A glutamate on a helix of the target, intraflagellar transport protein 22 homolog from Panagrolaimidae, sits between opposite charges in the starting antibody Fv: a lysine pairs with it while another glutamate lies close by. Nothing here was measured, and every structure and effect comes from a computational prediction.

Target: MSFESKNKVKILVVGPAKCGKTCISSYVADTTEFANKEYRPTKGVRILELESADFRIPDRQSERIIELWDCSGDKKYESSWPALRLGAMGAVLVADPEKTSGEELLLWFNEFVVKIGLKLDHVMVLLHHTSERTNDSAIADFRLPQQMSGIYTVPSNIDHEGESLKTEFNRFLMQLFADAN

Starting design: VH: QVHLVQSGSELKKPGASVKVSCKASGYTFDDYSIKWVRQAPGQGLEWMGWIFPKYGIPAYAQGFTGRFVFSLDTSVDTAFLEISSLKTEDTGIYYCATEPSGSPRRLLPNDQLEIVWGRGTLVTVSS VL: QSVLTQPPSASGTPGQSVNISCSGSSSNIGDFEVYWYQQLPGTAPKLLIYRNDERASGVPDRFSGSKSDTSASLAISGLRSEDEADYYCATYDVKSSTNLFGGGTKLTVL

A model of the two together, with the target as the first chain:
């Protein structure tokens, strides 16, 4: 089998519907002038392409293409999930801590991390607030299930902390590329 | 108060089917998983898997992906375990459990971690 | 496969302290939080300890948990006759993608 996929790193962006996945994916993609978009509405996915050269990756592998697969959280696309997760090298789980319990994230973790055997340090949780960053009690009360213990978890609010989101995403990519070497 | 009420004991022959119920009350059923645990006679506890009611999508532990089916009737806040093609090795007590604390929808300070268990349903499979 | 190993039995007299061990691996206890359950004879299990060392609601402070490397321990001080039960450790195991229970420890209070 050809290894042309060595130049592409597929990262899933998954989680419950209406938790801000599309906004986060678009925001990260807009920080690169070379991002491309592909939308497959019958599968409930939007594919954004980023160049690794826009992130400070220490090796000469900075010429890799990063594909963000922004997957719909709508259950009606469940039949597409096996195809969407195939070949992913990392995952970003997005949840709104005011709307989503940690146990709800476990479904997404099981379907998109466990079923393809991703390492836990290739997984990141974003607790996204779409309207207000001042709801610190919802973030403080949020508890991941024991199955997700130790997964790197960050709060995210694009309106106030967008630079922090890009920094955290860059750290995630650096860790992913370090292990993929 | 959170309660899980399980159906009564079952006596079945090999090859038959059984459906155990687990009725929940005292919390928002849709928001928390129902977990299933088996205990064979004189043996320890064994995780079977779980189902998350909001989506109705089950997850089965290894060894439970065939004859065991988790399902729901959310109109009456009830989870079900169905075992088909019963074998004598299926004899045991079947527990449901839930963990309705941790990340409440409201900002109510009821975040002590508890796992609430049903009393168990004894399923006996013998010729 | 992945196994959580507990001694099959333990014993003590009223007022003594006892420790119940739980040995695992880096794929379970090493990376994941340990829970402890008590099962009194003829009853459903009851959560004692979660997140390695936190007591569940209503659990007396004479029960405590700890974890080091790939092992966990449940300590019971001031033993009482009502502590006679089976005790199970539990955690997640990434190798088998499932929760695991230890084999259980039957505690006898003499």
């Amino acid at each position: 089998m050809s290894f042309e996929s060595k130049n592409k790193v597929k990262i899933l962006v998954v989680g419950p519907a209406k938790c801000g996945k599309t906004c986060i994916s678009s925001y990260v993609a807009d920080t690169t002038e070379f991002a491309n978009k592909e939308y497959r509405p019958t599968k409930g996915v939007r594919i954004l392409e980023l160049e690794s050269a826009d992130f400070r990756i220490p090796d000469r592998q900075s010429e890799r293409i990063i594909e963000l697969w922004d997957c719909s959280g709508d259950k009606k696309y469940e039949s597409s999930w096996p195809a969407l997760r195939l070949g992913a090298m990392g995952a970003v789980l997005v949840a709104d801590p005011e709307k989503t319990s940690g146990e709800e994230l476990l479904l997404w973790f099981n379907e998109f991390v466990v079923k393809i055997g991703l390492k836990l340090d290739h997984v990141m949780v974003l607790l996204h607030h779409t309207s207000e960053r001042t709801n610190d009690s919802a973030i403080a009360d949020f508890r991941l299930p024991q199955q997700m213990s130790g997964i790197y978890t960050v709060p995210s609010n694009i309106d106030h902390e967008g630079e922090s989101l890009k920094t955290e995403f860059n750290r995630f990519l650096m860790q992913l590329f370090a292990d993929a070497n | 108060q959170v309660h899980l009420v399980q159906s009564g004991s079952e006596l079945k022959k090999p090859g038959a089917s059984v459906k155990v119920s687990c009725k929940a009350s005292g919390y928002t059923f849709d928001d928390y998983s129902i977990k299933w645990v088996r205990q064979a006679p004189g043996q320890g506890l064994e995780w079977m898997g779980w189902i998350f009611p909001k989506y109705g999508i089950p997850a089965y532990a290894q060894g439970f992906t065939g004859r065991f089916v988790f399902s729901l009737d959310t109109s009456v806040d009830t989870a079900f375990l169905e075992i088909s093609s019963l074998k004598t090795e299926d004899t045991g007590i079947y527990y449901c459990a839930t963990e309705p604390s941790g990340s409440p929808r409201r900002l109510l300070p009821n975040d002590q971690l508890e796992i609430v268990w049903g009393r168990g349903t004894l399923v006996t499979v013998s010729s | 496969q992945s196994v959580l190993t507990q001694p099959p039995s333990a014993s003590g007299t009223p007022g003594q302290s006892v420790n119940i061990s739980c040995s695992g691996s880096s794929s379970n206890i090493g990376d994941f939080e340990v829970y402890w359950y008590q099962q009194l004879p003829g009853t459903a299990p009851k959560l004692l300890i979660y997140r390695n060392d936190e007591r569940a609601s209503g659990v007396p402070d004479r029960f405590s948990g700890s974890k080091s490397d790939t092992s966990a321990s449940l300590a019971i001080s001031g033993l009482r006759s009502e502590d006679e039960a089976d005790y199970y450790c539990a955690t997640y195991d990434v190798k088998s993608s499932t929760n695991l229970f230890g084999g259980g420890t039957k505690l006898t209070v003499l």

Numbering runs sequentially along each chain, with antibody residues marked VH or VL. The glutamate is target E103, held by VH K35 and S33, with VH E99 nearby. CDR-H2 covers the helical surface around target L107, while VL meets the loop bearing target R143, Q146 and Q147.

## Candidate 1: glycine, proline and isoleucine

VH G56I, VH R105G and VL R51P come together. VH G56 has no lasting contact, VH R105 grazes target K99, and VL R51 rests against the like-charged target R143. The candidate ranks far lower than the start, with no reliable pose. Exchanging glycines and adding proline may disturb loop shape.

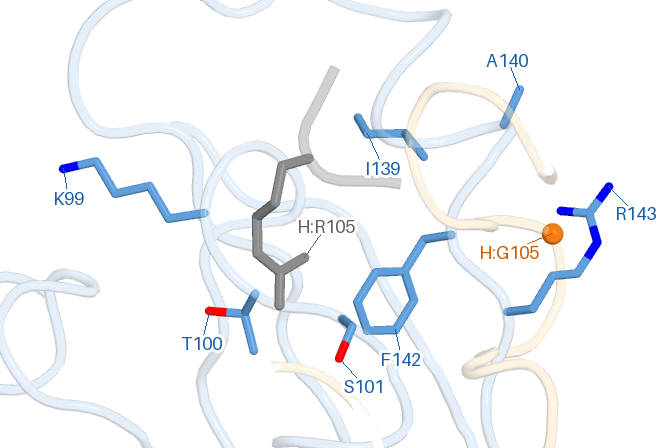
VH R105G is laid onto the earlier pose near target K99, T100 and S101, with the old side chain gray, the new one orange and target residues blue. The close-ups each come from a single predicted structure, whose polar contacts are dashed; the text follows the consensus of the predictions, so the two can differ.

## Candidate 2: charged residues

VH K54N removes the salt-bridge partner of target E104, VL E33D shortens the residue against target S149, and VL R51D reverses the charge beside target R143. Binding is predicted to weaken greatly, and the complex cannot be placed with confidence. Losing the salt bridge may outweigh any benefit from the charge reversal.

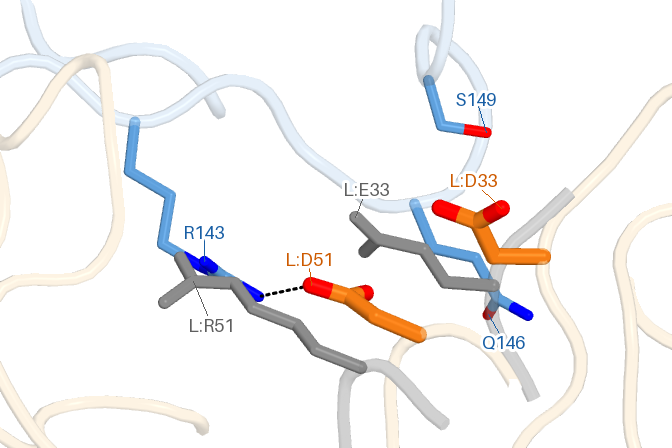
VL E33D and R51D are shown with target R143, Q146 and S149.

## Candidate 3: the VL surface

VL F32L, Y35E and R51Y replace residues touching, respectively, target L120 and Q147, target Q146, and target R143. This combination ranks much lower and gives no dependable pose. Lost aromatic packing could contribute. Every substitution so far at VL R51 has had company, so its own role remains open.

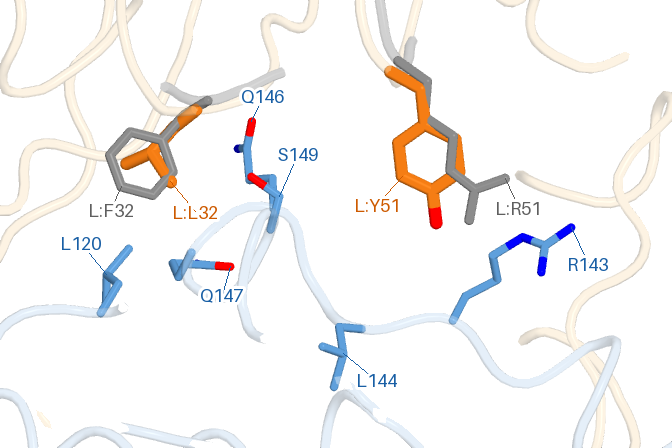
VL F32L and R51Y appear with target L120, R143 and Q147.

## Candidate 4: a threonine in CDR-L3

VL T91Q lengthens a residue that only brushes target Q146. Predicted binding weakens sharply, leaving no trustworthy pose. So light a contact does not explain the loss; perhaps glutamine crowds the base of the loop.

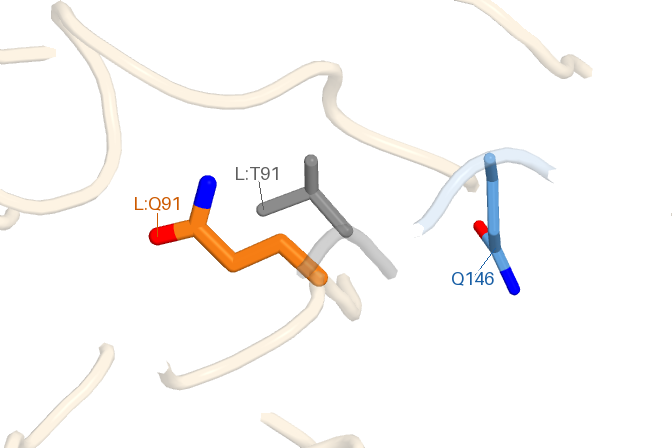
VL T91Q is drawn beside target Q146.

## Candidate 5: three tyrosines

The substitutions are VH Y32F, VH Y55A and VL Y92F. VH Y32 skims target E103, and VL Y92 lies against target Q147. VH Y55 packs against target E104, L107 and W108, hydrogen-bonding to E104 and, through backbone, to target K75. The candidate ranks far lower, its placement uncertain. Removing the VH Y55 ring is a plausible cause, though the other tyrosines also lose their hydroxyls.

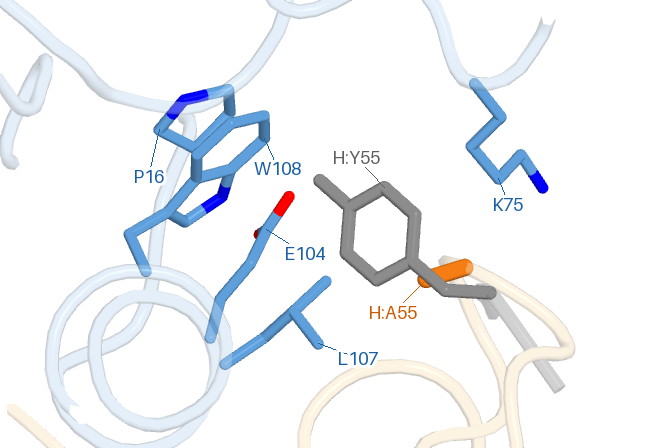
VH Y55A is shown among target K75, E104, L107 and W108.

## Candidate 6: across the VH loops

VH Y32F returns with VH G56L and VH L107G. Only the tyrosine touches the target, lightly, at E103. The result is a large predicted weakening, with no settled pose. Direct contacts offer little explanation, but moving glycines may again reshape the loops.

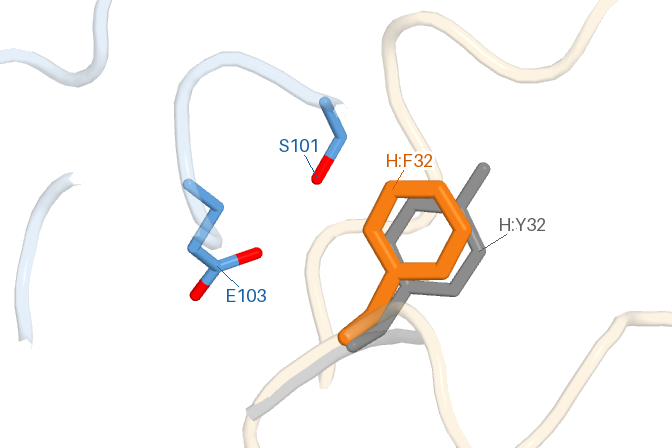
VH Y32F appears with target S101 and E103.

## Candidate 7: small polar side chains

VH F52N and VL F32N replace rings that cover target E103 and E104, and target L120 and Q147, respectively. VH D111T changes a residue without persistent contact. The design ranks much lower, and no convincing pose emerges. Asparagine may be too polar for either packing role.

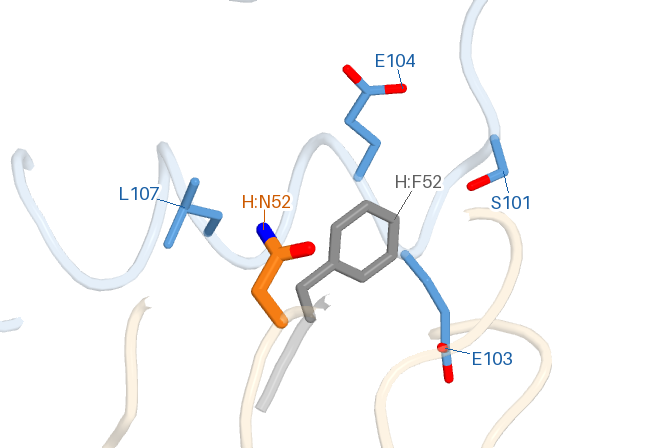
VH F52N is laid onto the earlier pose near target E103, E104 and L107.

## Candidate 8: new charges

VH Y32E, VL Y92Q and VL S97R alter a glancing contact with target E103, packing against target Q147, and a faint touch on target V114. Binding is predicted to weaken severely, and the pose is unresolved. Another acid near target E103 could be repelled, while glutamine gives up a flat packing surface.

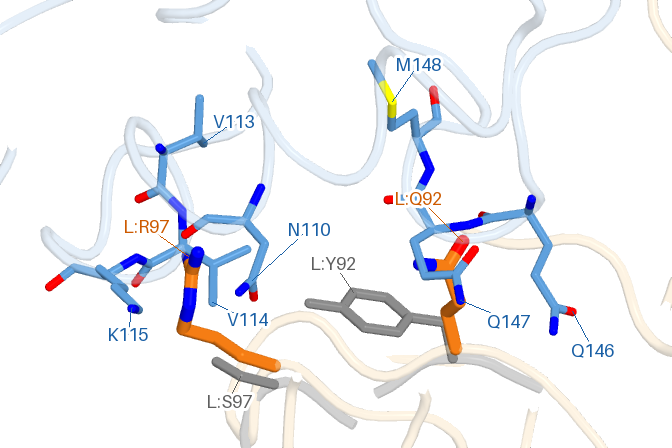
VL Y92Q and S97R are laid onto the earlier pose near target V114 and Q147.

## Candidate 9: a glycine in CDR-H2

VH G56R alone changes a position with no regular target contact. It ranks far below the start, still the best design so far, and yields no credible pose. Isoleucine and leucine fared similarly in combinations. The turn between VH Y55 and I57 probably needs glycine's backbone freedom or small size.

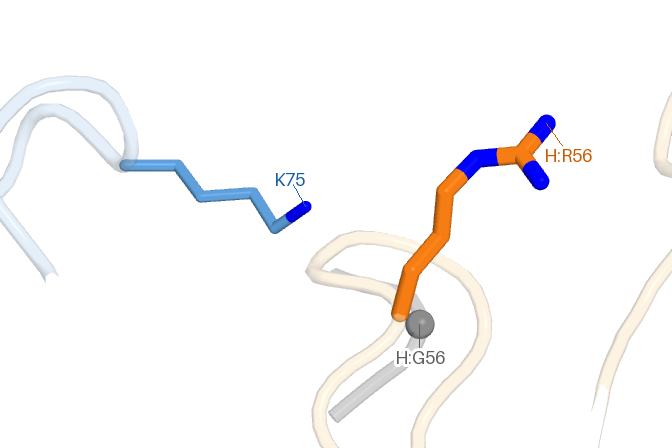
VH G56R is shown near target K75.

## Candidate 10: a phenylalanine in CDR-L1

VL F32M replaces the ring lying against target L120 and Q147. The candidate ranks higher and becomes the best design so far. Methionine keeps target Q147, leaves L120 and reaches S149. Its flexible, unbranched chain may follow this loop more closely. Leucine and asparagine were tried here only in combinations, so they cannot be compared directly.

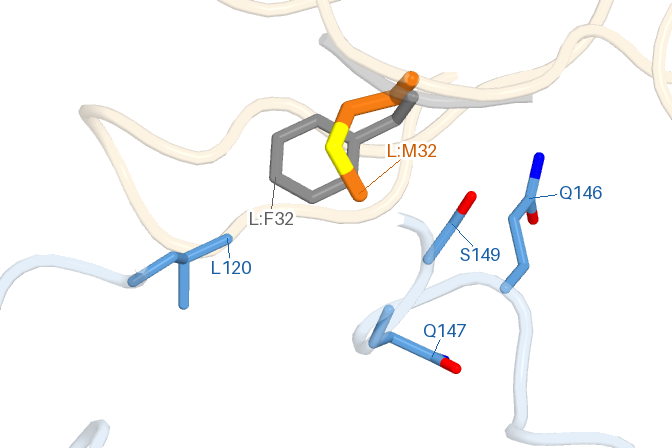
VL F32M is drawn with target L120, Q147 and S149.

## Candidate 11: moving aromatic bulk

With VL M32 carried forward, VH F52A removes the ring against target E103 and E104. VH P104F replaces a proline grazing target S101, and VH R106H changes a residue with no stable contact. Predicted binding weakens greatly, with no reliable pose to show which substitution is responsible.

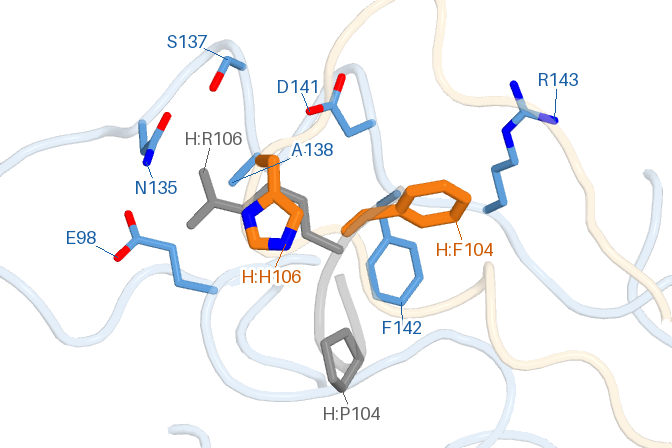
VH P104F and R106H are laid onto the earlier pose near target E98, D141 and R143.

## Candidate 12: two prolines and a valine

VH P104F, at that slight contact with target S101, now accompanies VH P100L and VL V94I. VH P100 has no lasting contact, and VL V94 touches target L120. This set ranks higher, and all three enter the best design so far.

VH F104 spreads across target K99, T100 and S101, VL I94 retains target L120, and VH L100 stays clear. VH Y32 also gains packing against target E103, and VH S103 against target D141. Removing both prolines may let CDR-H3 settle against the target, but no single substitution can claim the gain.

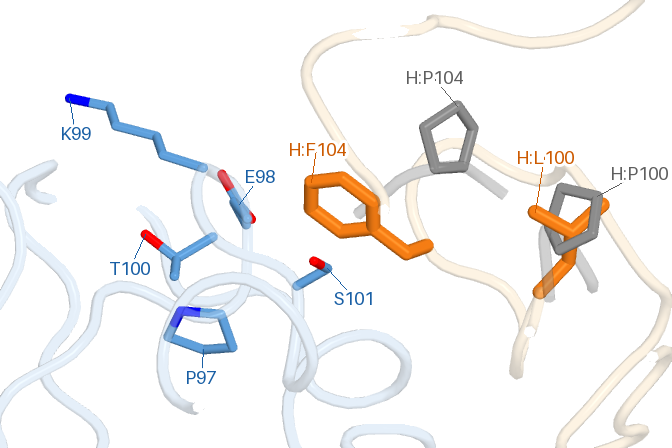
VH P104F and P100L are shown near target K99, T100 and S101, with the old binder laid onto the new pose.

## Candidate 13: CDR-H2 and both third loops

VH F52A and R106H are tried on the updated design with VL T91S. The phenylalanine contacts target E103 and E104, the arginine has no steady partner, and the threonine brushes target Q146. The candidate ranks far lower and lacks a dependable pose. Since VL T91Q also ranked far lower, threonine may support CDR-L3, though the VH changes confound this reading.

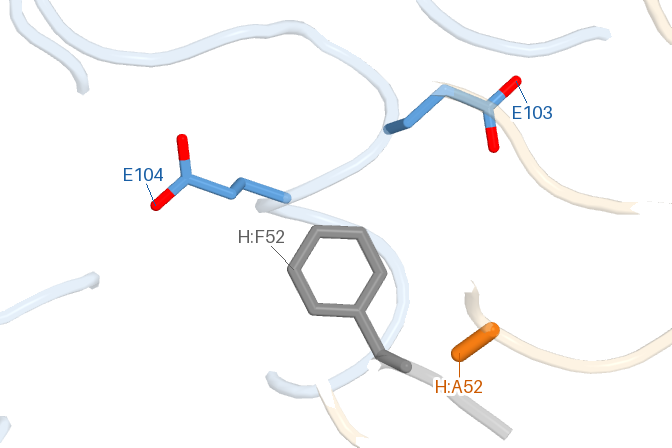
VH F52A appears beside target E103 and E104.

## Candidate 14: adding positive charge

VH D31S changes a residue with a backbone hydrogen bond to target S101. VH S103R and VL S97K replace serines resting against target D141 and grazing target V114, respectively. Binding is predicted to weaken, so none is kept.

VL K97 packs against target V114 and hydrogen-bonds to its backbone. However, VH S31 only skims target S101, and VH R103 meets target A138 instead of D141. The losses apparently outweigh the gain, and an arginine placed near an aspartate need not pair with it.

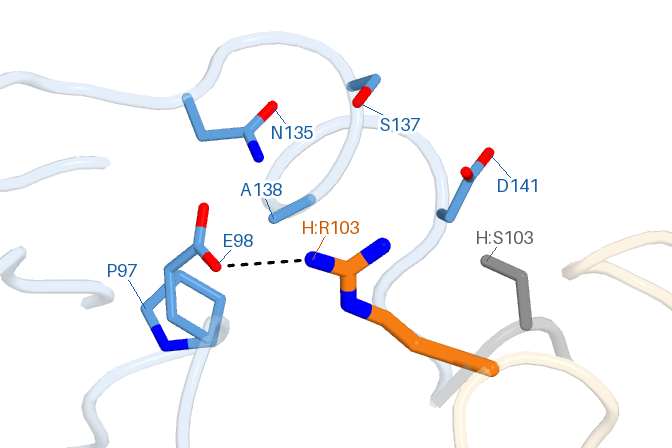
VH S103R is shown with target A138 and D141.

## Candidate 15: a charge reversal in CDR-H3

VH F52A and R106H now come with VH E114K. Of the old residues, only the phenylalanine has steady contacts, with target E103 and E104. The candidate ranks higher, and all three substitutions are kept.

VH A52 touches target L107, while VH H106 and K114 make no lasting contact. VH Y55 leaves target E104, packs against target K75 and hydrogen-bonds to the backbone of target G73. VH D31 moves near the like-charged target E104. VH K114 might help by making the antibody less negative opposite an acidic patch. The contacts do not explain the contrast with candidates 11 and 13, but the VH F52 ring is evidently dispensable in this setting.

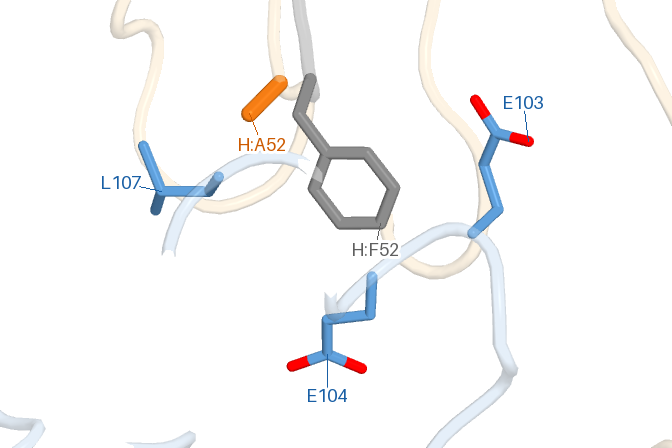
VH F52A is drawn with target E103, E104 and L107.

## What the target asks of a binder

Candidate 15 is the best overall, carrying VH F52A, P100L, P104F, R106H and E114K, with VL F32M and V94I. It ranks far higher than the start, and its predicted interface is moderately confident.

Final design: VH: QVHLVQSGSELKKPGASVKVSCKASGYTFDDYSIKWVRQAPGQGLEWMGWIAPKYGIPAYAQGFTGRFVFSLDTSVDTAFLEISSLKTEDTGIYYCATELSGSFRHLLPNDQLKIVWGRGTLVTVSS VL: QSVLTQPPSASGTPGQSVNISCSGSSSNIGDMEVYWYQQLPGTAPKLLIYRNDERASGVPDRFSGSKSDTSASLAISGLRSEDEADYYCATYDIKSSTNLFGGGTKLTVL

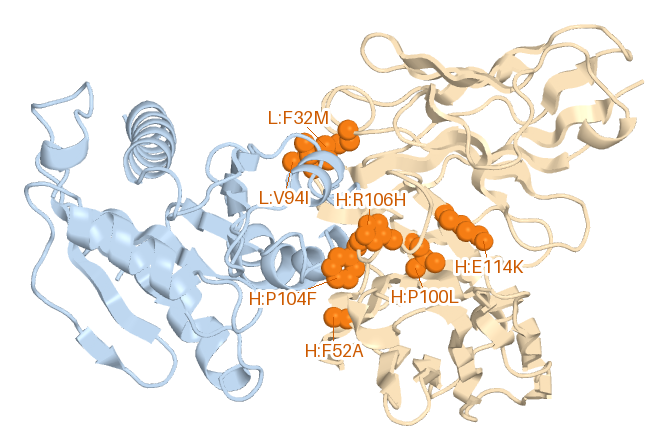
The whole final complex shows the target in pale blue, the binder in pale orange and the side chains that differ from the start as orange spheres.

The predictions favor lysines at VH 35 and 54 facing target E103 and E104, with aromatic or hydrophobic side chains at VH W50, Y55 and I57 around target L107. VH F104 covers the target loop from E98 to S101, and in the final model VH D111 forms a salt bridge with target R143. On VL, the favored arrangement has flexible M32 against target Q147 and S149, tyrosines 35 and 92 against target Q146 and Q147, and I94 against target L120. Only the methionine's benefit was isolated.

The clearest things to avoid are a large side chain at VH G56 and glutamine at VL T91. Evidence from combinations also cautions against stripping the VH Y55 ring, removing VH K54 or adding acid beside target E103. Alanine at VH 52 is favored only alongside its final companions, so those substitutions are best carried together.